# Tuning a minibinder against the thioesterase PaaI

The binder covers a stretch of β-sheet and an adjoining loop on PaaI, a bacterial acyl-coenzyme A thioesterase. This surface is rich in arginine and glutamate, with a few hydrophobic side chains among them. All structures and binding effects here are computed, and would need experiments to confirm them.

Target sequence: MEMEAQDPAQRLAERCVAAMLERDPASSGLGMRLLRVAPGEAELSMRIVPHMLNGHQNCHGGFIFTLADSAFACACNSFDRLTVGQSCTIHYIRPVTAGTVLTARARRLAEAGRSGIYDVLVLDEQEQVVATFRGQSRTVGGSMLGGE

Starting binder, 68 residues: SRPFLSPEVQEVYSKRSRAAAERYAKKYGPDSPEAKLALRLGEKAKNGTFTEADYYAKNALVDRLARQ

Predicted starting complex, target first:
């Protein structure tokens, strides 16, 4: 009767990512919003604002990278194991301007031991690909929530 | 039953999917499978009937088109 409980792995993912983002001045300072999290998956949004633009009125790639990297970090830290990014590659496909809301969608592709591989697509408001990102993660610690 | 998406996220996905549907209609035709799916997903997000299966269907469409 009260067993309408959410999947425990889903609840864990939500708690881990909420805890991580609560202490993340980069994400809050850039206006990132968590749209969804699940085990090994995360989706974040960020509106492009004028101070993110280069001299050609396009979003500087560094801000696109930060969004993709944040989605990657959320996805890999959804398992209550402290996990860091070890390496990544980004490809910038399409320019964007101020006013655009970007969405980064991360998912785990593979894991072996302490290592994981994640794919991130950065999409515009019409679901066109703005960038592709692939990251390698490494689990470096135990529980990030204190033993649950 | 509980909706898959919170009200805030429903609005985001609804707008995005409808905008995608317009782009797909121009590129592939208004009766294309891509345009029809994106439009349907936008309406489901707006009316609260968007499911987890719809989310992965949307992702699969986006992933397929990204490879073209």
């Amino acid at each position: 009767m009260e067993m309408e409980a959410q999947d425990p792995a889903q609840r864990l993912a939500e708690r881990c990512v909420a805890a991580m983002l609560e202490r993340d001045p980069a994400s809050s300072g850039l206006g990132m919003r968590l749209l969804r999290v699940a085990p090994g998956e995360a989706e974040l949004s960020m509106r492009i604002v004028p101070h993110m633009l280069n001299g050609h009125q396009n979003c500087h790639g560094g801000f696109i990278f930060t969004l993709a990297d944040s989605a990657f970090a959320c996805a890999c830290n959804s398992f209550d194991r402290l996990t860091v990014g070890q390496s990544c590659t980004i490809h910038y496909i399409r320019p964007v301007t101020a006013g655009t809301v970007l969405t980064a969608r991360a998912r785990r592709l593979a894991e072996a031991g302490r290592s994981g591989i994640y794919d991130v697509l950065v999409l515009d408001e019409q679901e066109q690909v703005v960038a592709t990102f692939r990251g390698q993660s490494r689990t470096v610690g135990g529980s990030m929530l204190g033993g649950e | 039953s509980r909706p898959f998406l919170s009200p805030e996220v429903q609005e985001v996905y609804s707008k995005r999917s409808r905008a995608a549907a317009e782009r797909y209609a121009k590129k592939y035709g208004p009766d294309s499978p891509e345009a029809k799916l994106a439009l349907r997903l936008g309406e489901k997000a707006k009316n609260g009937t968007f499911t987890e299966a719809d989310y992965y269907a949307k992702n699969a469409l986006v992933d397929r088109l990204a490879r073209q």

The binder meets the target mainly through helices 1 and 3. Each round mutates the template, meaning the best design so far, and is compared with it.

## Round 1: Phe4Tyr/Glu8Lys

The Phe4Tyr/Glu8Lys change is predicted to hurt binding badly. In the template, loop residue Phe4 rests against target Arg36, and Glu8 on helix 1 grazes target Arg33. The variant has no reliable pose, so its contacts are unknown. Lysine could be repelled by Arg33, but the added hydroxyl at position 4 may also matter. Both mutations are dropped.

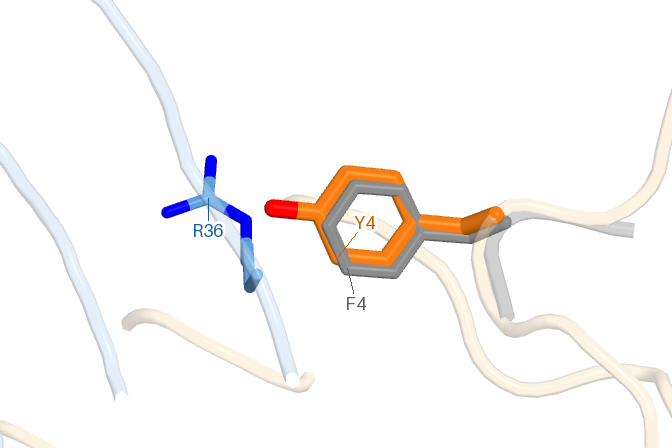
Phe4Tyr near target Arg36, overlaid on the template's pose, with the old side chain gray, the new one orange and target residues blue. Dashes in these pictures mark polar contacts in a single prediction; the text goes by what most predictions agree on, which may be fewer bonds.

## Round 2: Lys27Arg/Leu39Glu

After Lys27Arg/Leu39Glu, the binder is expected to hold the target more tightly than the template does. Neither position 27 on helix 1 nor position 39 on helix 2 has a lasting target contact, before or after. Elsewhere, binder Tyr24 gains a hydrogen bond to target Glu127, so the benefit may be indirect. This variant becomes the template.

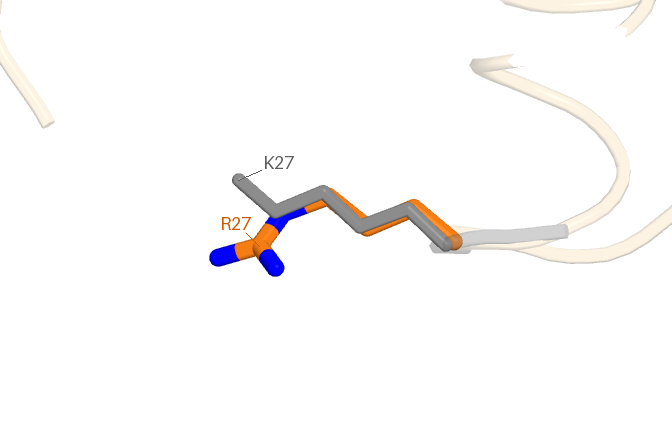
Lys27Arg, with no target residue close enough to draw.

## Round 3: Pro30Ala/Asn59Val

Pro30Ala/Asn59Val makes the binder less sticky toward the target in the prediction. Loop position 30 stays clear of the target either way. Asn59 on helix 3 packs against target Arg105 and hydrogen-bonds to it, while valine keeps only the packing. A polar group may be useful here, though losing the proline could also unsettle the loop. The template stays.

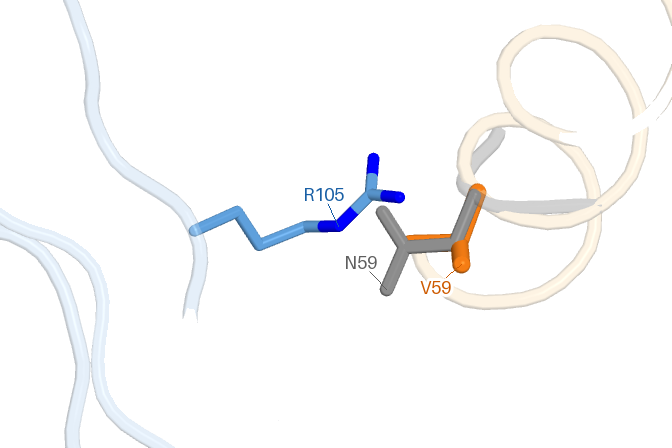
Asn59Val beside target Arg105.

## Round 4: Glu8Gly/Arg23Val/Tyr24Arg

Under Glu8Gly/Arg23Val/Tyr24Arg, predicted binding is far worse. In the template, Arg23 hydrogen-bonds to the backbone of target Gln126 and lies against Gln126 and Gln128, while Tyr24 bonds to target Glu127. None of the three new residues keeps a steady contact. The binder shifts, and its Glu52 loses a salt bridge to target Arg36. Helix 1 has probably lost its hold on the target loop, and the variant is discarded.

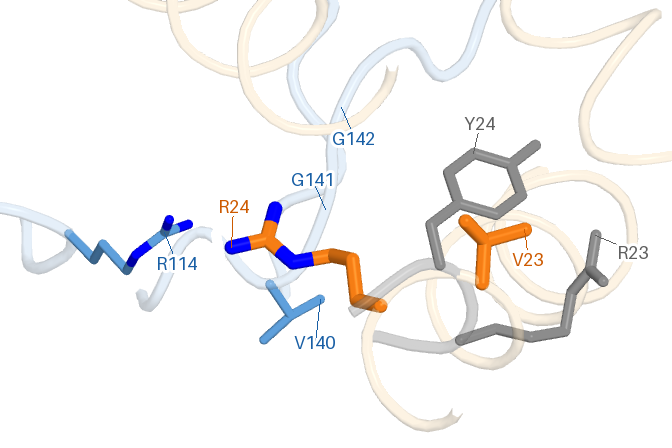
Arg23Val/Tyr24Arg with target Arg114, Val140, Gly141 and Gly142, the old binder overlaid on the new pose.

## Round 5: Val12Ala/Ala20Asn/Asp63Glu

With Val12Ala/Ala20Asn/Asp63Glu, the modelled grip is much weaker. On helix 1 of the template, Val12 sits against target Leu35 and Ala20 against target Glu127. Asp63 on helix 3 forms salt bridges with target Arg105 and Arg107. The variant finds no dependable placement. Alanine offers less hydrophobic surface, asparagine needs more room and glutamate moves the charge outward, so any of them could be responsible. None is kept.

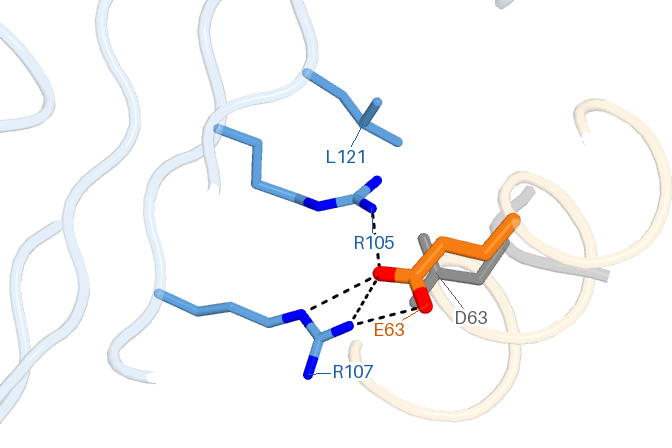
Asp63Glu with target Arg105, Arg107 and Leu121.

## Round 6: Phe4Leu/Tyr55Phe

The Phe4Leu/Tyr55Phe change sharply reduces predicted binding. Binder Phe4 and Tyr55 both pack against target Arg36, and Tyr55, on helix 3, also hydrogen-bonds to target Glu43. The mutations remove one aromatic ring and the bonding hydroxyl. Either loss could matter, but the new pose is too uncertain to interpret. The template is unchanged.

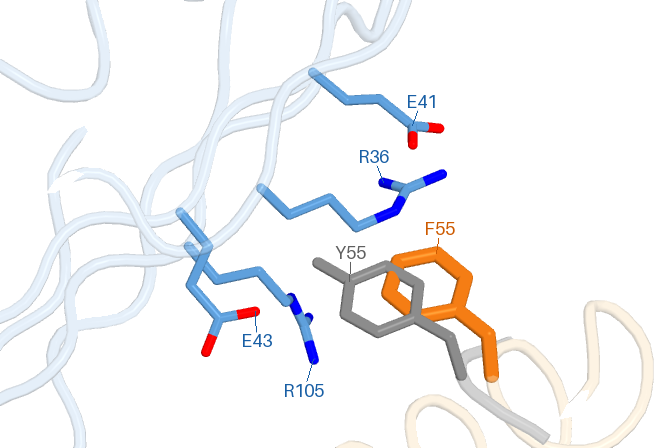
Tyr55Phe, overlaid on the template's pose, with target Arg36, Glu41, Glu43 and Arg105.

## Round 7: Asn59Gln/Asp63Trp

After Asn59Gln/Asp63Trp, the binder is predicted to hold on far more loosely. Gln59 only brushes target Arg105 and Arg107, without asparagine's hydrogen bond. Trp63 lies against target Arg107, Asp119, Val120 and Leu121, but cannot replace aspartate's salt bridges. The bridge from binder Glu52 to target Arg36 also goes, and binder Arg16 ends up near the like-charged target Arg105. Extra packing seems a poor trade for paired charges here, and the pair is dropped.

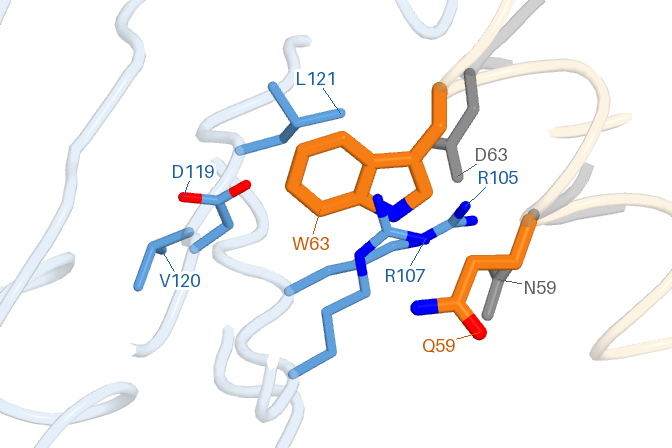
Asn59Gln/Asp63Trp with target Arg105, Arg107, Asp119, Val120 and Leu121.

## Round 8: Glu8Trp/Lys15Asn

Glu8Trp/Lys15Asn leaves the binder much less sticky in the model. The original helix 1 residues make only glancing contact, Glu8 with target Arg33 and Lys15 with target Glu125, and the variant has no trustworthy pose. Both mutations remove a charge opposite to its target neighbor, but such light contacts hardly explain so large a drop. Neither carries forward.

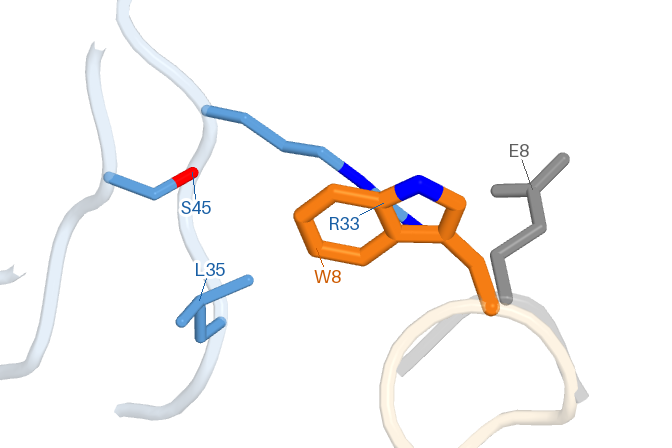
Glu8Trp, overlaid on the template's pose, with target Arg33, Leu35 and Ser45.

## Round 9: Ser1Tyr/Glu8Tyr

Under Ser1Tyr/Glu8Tyr, computed binding is much poorer. The binder's terminal Ser1 just reaches target Glu2, and Glu8 skims target Arg33. With two tyrosines, no convincing pose emerges. Replacing Glu8 again accompanies a large loss, though never as the only mutation. The template stands.

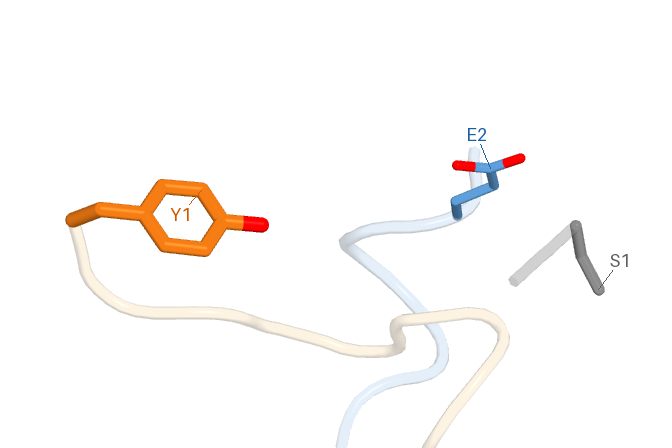
Ser1Tyr, overlaid on the template's pose, near target Glu2.

## Round 10: Val12Leu/Arg23Leu/Tyr55Trp

With Val12Leu/Arg23Leu/Tyr55Trp, the binder is expected to hold the target far less firmly. The variant cannot be placed with confidence. It enlarges the residues facing target Leu35 and Arg36, which may crowd them, and Leu23 cannot supply arginine's hydrogen bond to the backbone of target Gln126. All three mutations are set aside.

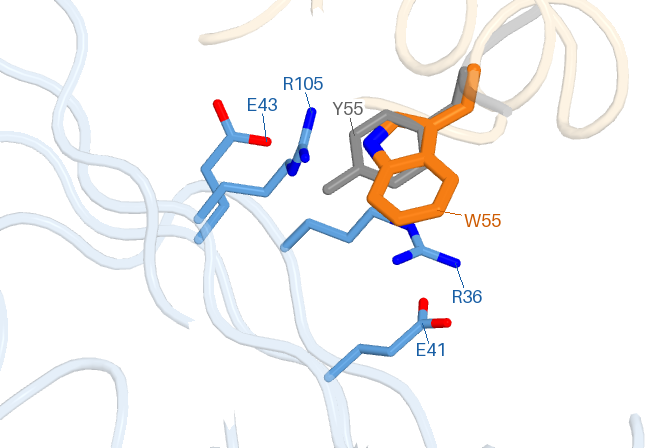
Tyr55Trp, overlaid on the template's pose, with target Arg36, Glu41, Glu43 and Arg105.

## Round 11: Glu8Asp/Tyr55Trp

The Glu8Asp/Tyr55Trp change is computed to hurt binding severely. Trp55 keeps tyrosine's packing on target Arg36 and a hydrogen bond to Glu43, and also reaches target Glu41 and Arg105. However, binder Tyr56 loses its hydrogen bond to Arg36, and the shorter Asp8 loses touch with target Arg33. The larger ring may disturb its neighbor, or position 8 may need length as well as charge. The template is retained.

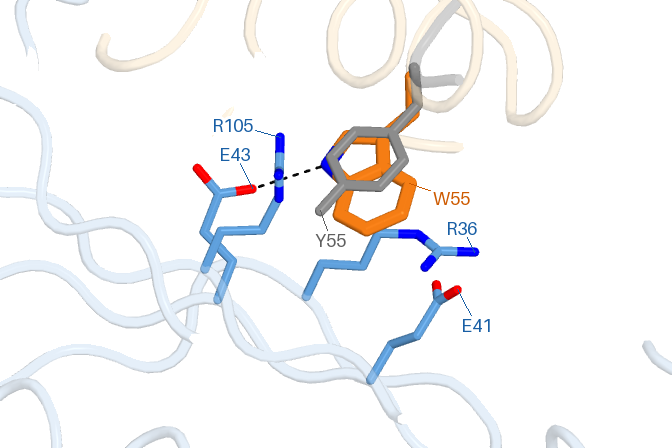
Tyr55Trp with target Arg36, Glu41, Glu43 and Arg105.

## Round 12: Tyr13His/Arg16Ala

After Tyr13His/Arg16Ala, the predicted hold is far looser than the template's. On helix 1, Tyr13 packs against and hydrogen-bonds to target Glu43. Arg16 forms salt bridges with target Glu43 and Glu127 and a hydrogen bond with Thr103. The variant yields no credible pose. Shortening both residues may leave Glu43 short of partners, though neither mutation can be blamed alone. Both are dropped.

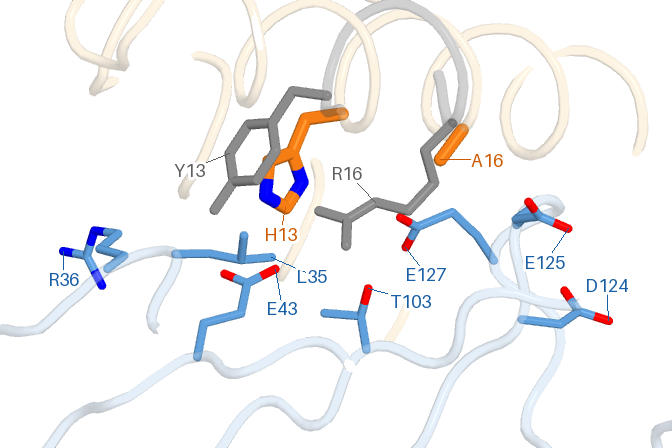
Tyr13His/Arg16Ala with target Leu35, Arg36, Glu43, Thr103, Asp124, Glu125 and Glu127.

## Round 13: Arg23Trp/Asn59Leu

Arg23Trp/Asn59Leu is predicted to render the binder far less sticky. Largely hydrophobic side chains replace the ones that hydrogen-bond to the backbone of target Gln126 and to target Arg105. That plausibly suits these polar sites poorly, but there is no reliable pose to check. The template stays.

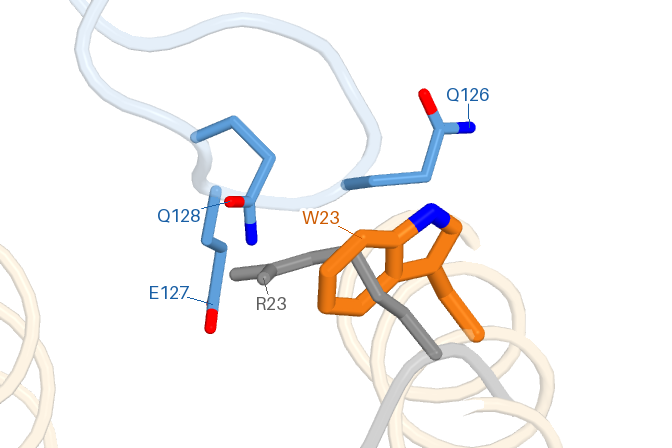
Arg23Trp beside target Gln126, Glu127 and Gln128.

## Round 14: Val9Ala/Glu52Arg

Under Val9Ala/Glu52Arg, predicted binding is better. Ala9 on helix 1 still packs against target Leu35, as valine does. On helix 3, Arg52 gives up glutamate's salt bridge to target Arg36 and sits near that like charge, but forms a new bridge with target Glu4. Binder Ala20 and Lys58 also gain packing against target Gln126 and Glu127, respectively. The new bridge or a slightly closer fit may outweigh the repulsion. Both mutations join the template.

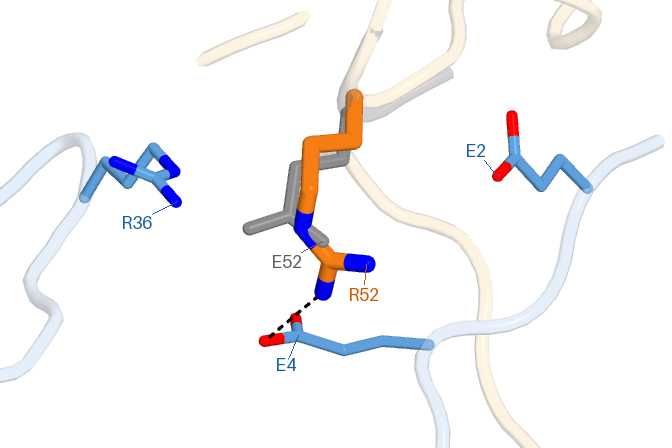
Glu52Arg with target Glu2, Glu4 and Arg36.

## Round 15: Arg16Asn/Asn59Thr/Ala66Phe

With Arg16Asn/Asn59Thr/Ala66Phe, the binder holds the target more firmly in the model. Ala66 on helix 3 hardly reaches target Val129, whereas Phe66 packs against Val129 and Thr132. Thr59 stays against target Arg105 without the hydrogen bond, so that bond is not essential. Asn16 loses arginine's salt bridges and its bond to target Thr103, keeping only packing on target Glu125.

Target Glu127 gains a hydrogen bond from binder Ser17 and loses the one from Tyr24, while binder Glu8 now packs on target Leu35. The new hydrophobic contact at position 66 may offset the polar losses, but no variant isolates it. All three mutations enter the template.

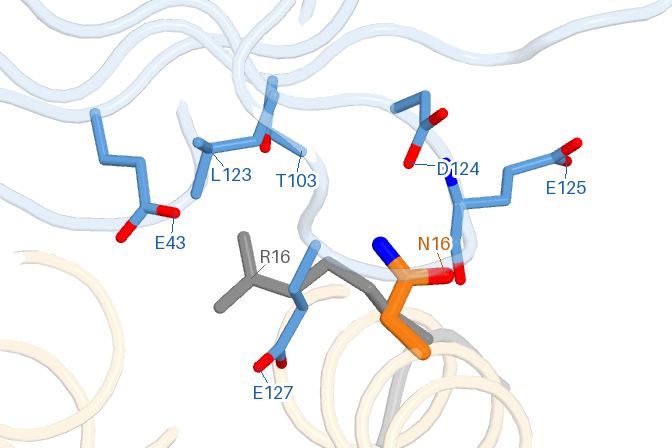
Arg16Asn with target Glu43, Thr103, Leu123, Asp124, Glu125 and Glu127.

## Round 16: Ser17Thr/Arg23Glu

The Ser17Thr/Arg23Glu change is predicted to hurt binding greatly. Thr17 preserves the hydrogen bond to target Glu127. Glu23 still packs on target Gln128 and now bonds to it, but loses the bond to the Gln126 backbone. Binder Tyr55 and Tyr56 gain hydrogen bonds to target Glu43 and Arg36, respectively, evidently without compensating. Putting a negative charge beside an acidic loop is a plausible cause. The template is unchanged.

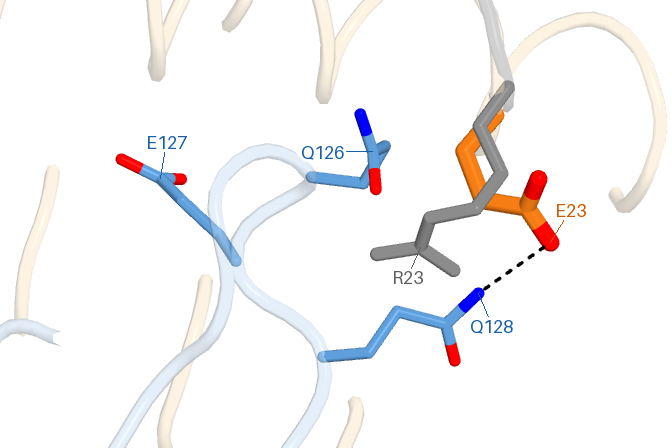
Arg23Glu beside target Gln126, Glu127 and Gln128.

## The best design

The round 15 design is the best overall, carrying Val9Ala/Arg16Asn/Lys27Arg/Leu39Glu/Glu52Arg/Asn59Thr/Ala66Phe. Its predicted binding is far better than the starting binder's, and its interface is modelled with confidence.

Final sequence: SRPFLSPEAQEVYSKNSRAAAERYAKRYGPDSPEAKLAERLGEKAKNGTFTRADYYAKTALVDRLFRQ

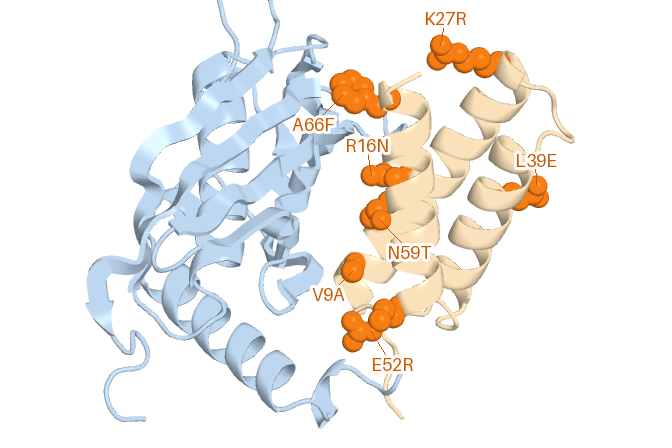
The final complex, with the target pale blue, the binder pale orange and side chains that differ from the start as orange spheres.

## What this target wants from a binder

Along helix 1, the predictions favor Glu8 by target Arg33, compact hydrophobic Ala9 and Val12 against target Leu35, and Tyr13 bonding to target Glu43. At the acidic target loop, they favor binder Ser17 as a hydrogen-bond donor, a small Ala20, and Arg23 reaching the backbone of Gln126. Binder position 16 can do without arginine, at least as asparagine in the final combination.

Around target Arg36 and Glu41, they favor the binder's aromatic Phe4, Tyr55 and Tyr56. Further along helix 3, they favor Lys58 paired with target Glu127, a small polar residue at 59, and Asp63 bridging target Arg105 and Arg107. Binder Val62 and Phe66 supply hydrophobic packing on target Leu123 and Val129. Binder Arg52 is accommodated, though its bridge to target Glu4 is absent from the final model.

The predictions argue against replacing binder Glu8, Val12, Arg23, Tyr55 or Asp63, even with similar residues, and against purely hydrophobic side chains at 59. Every round combines mutations, so these preferences are inferences about individual positions.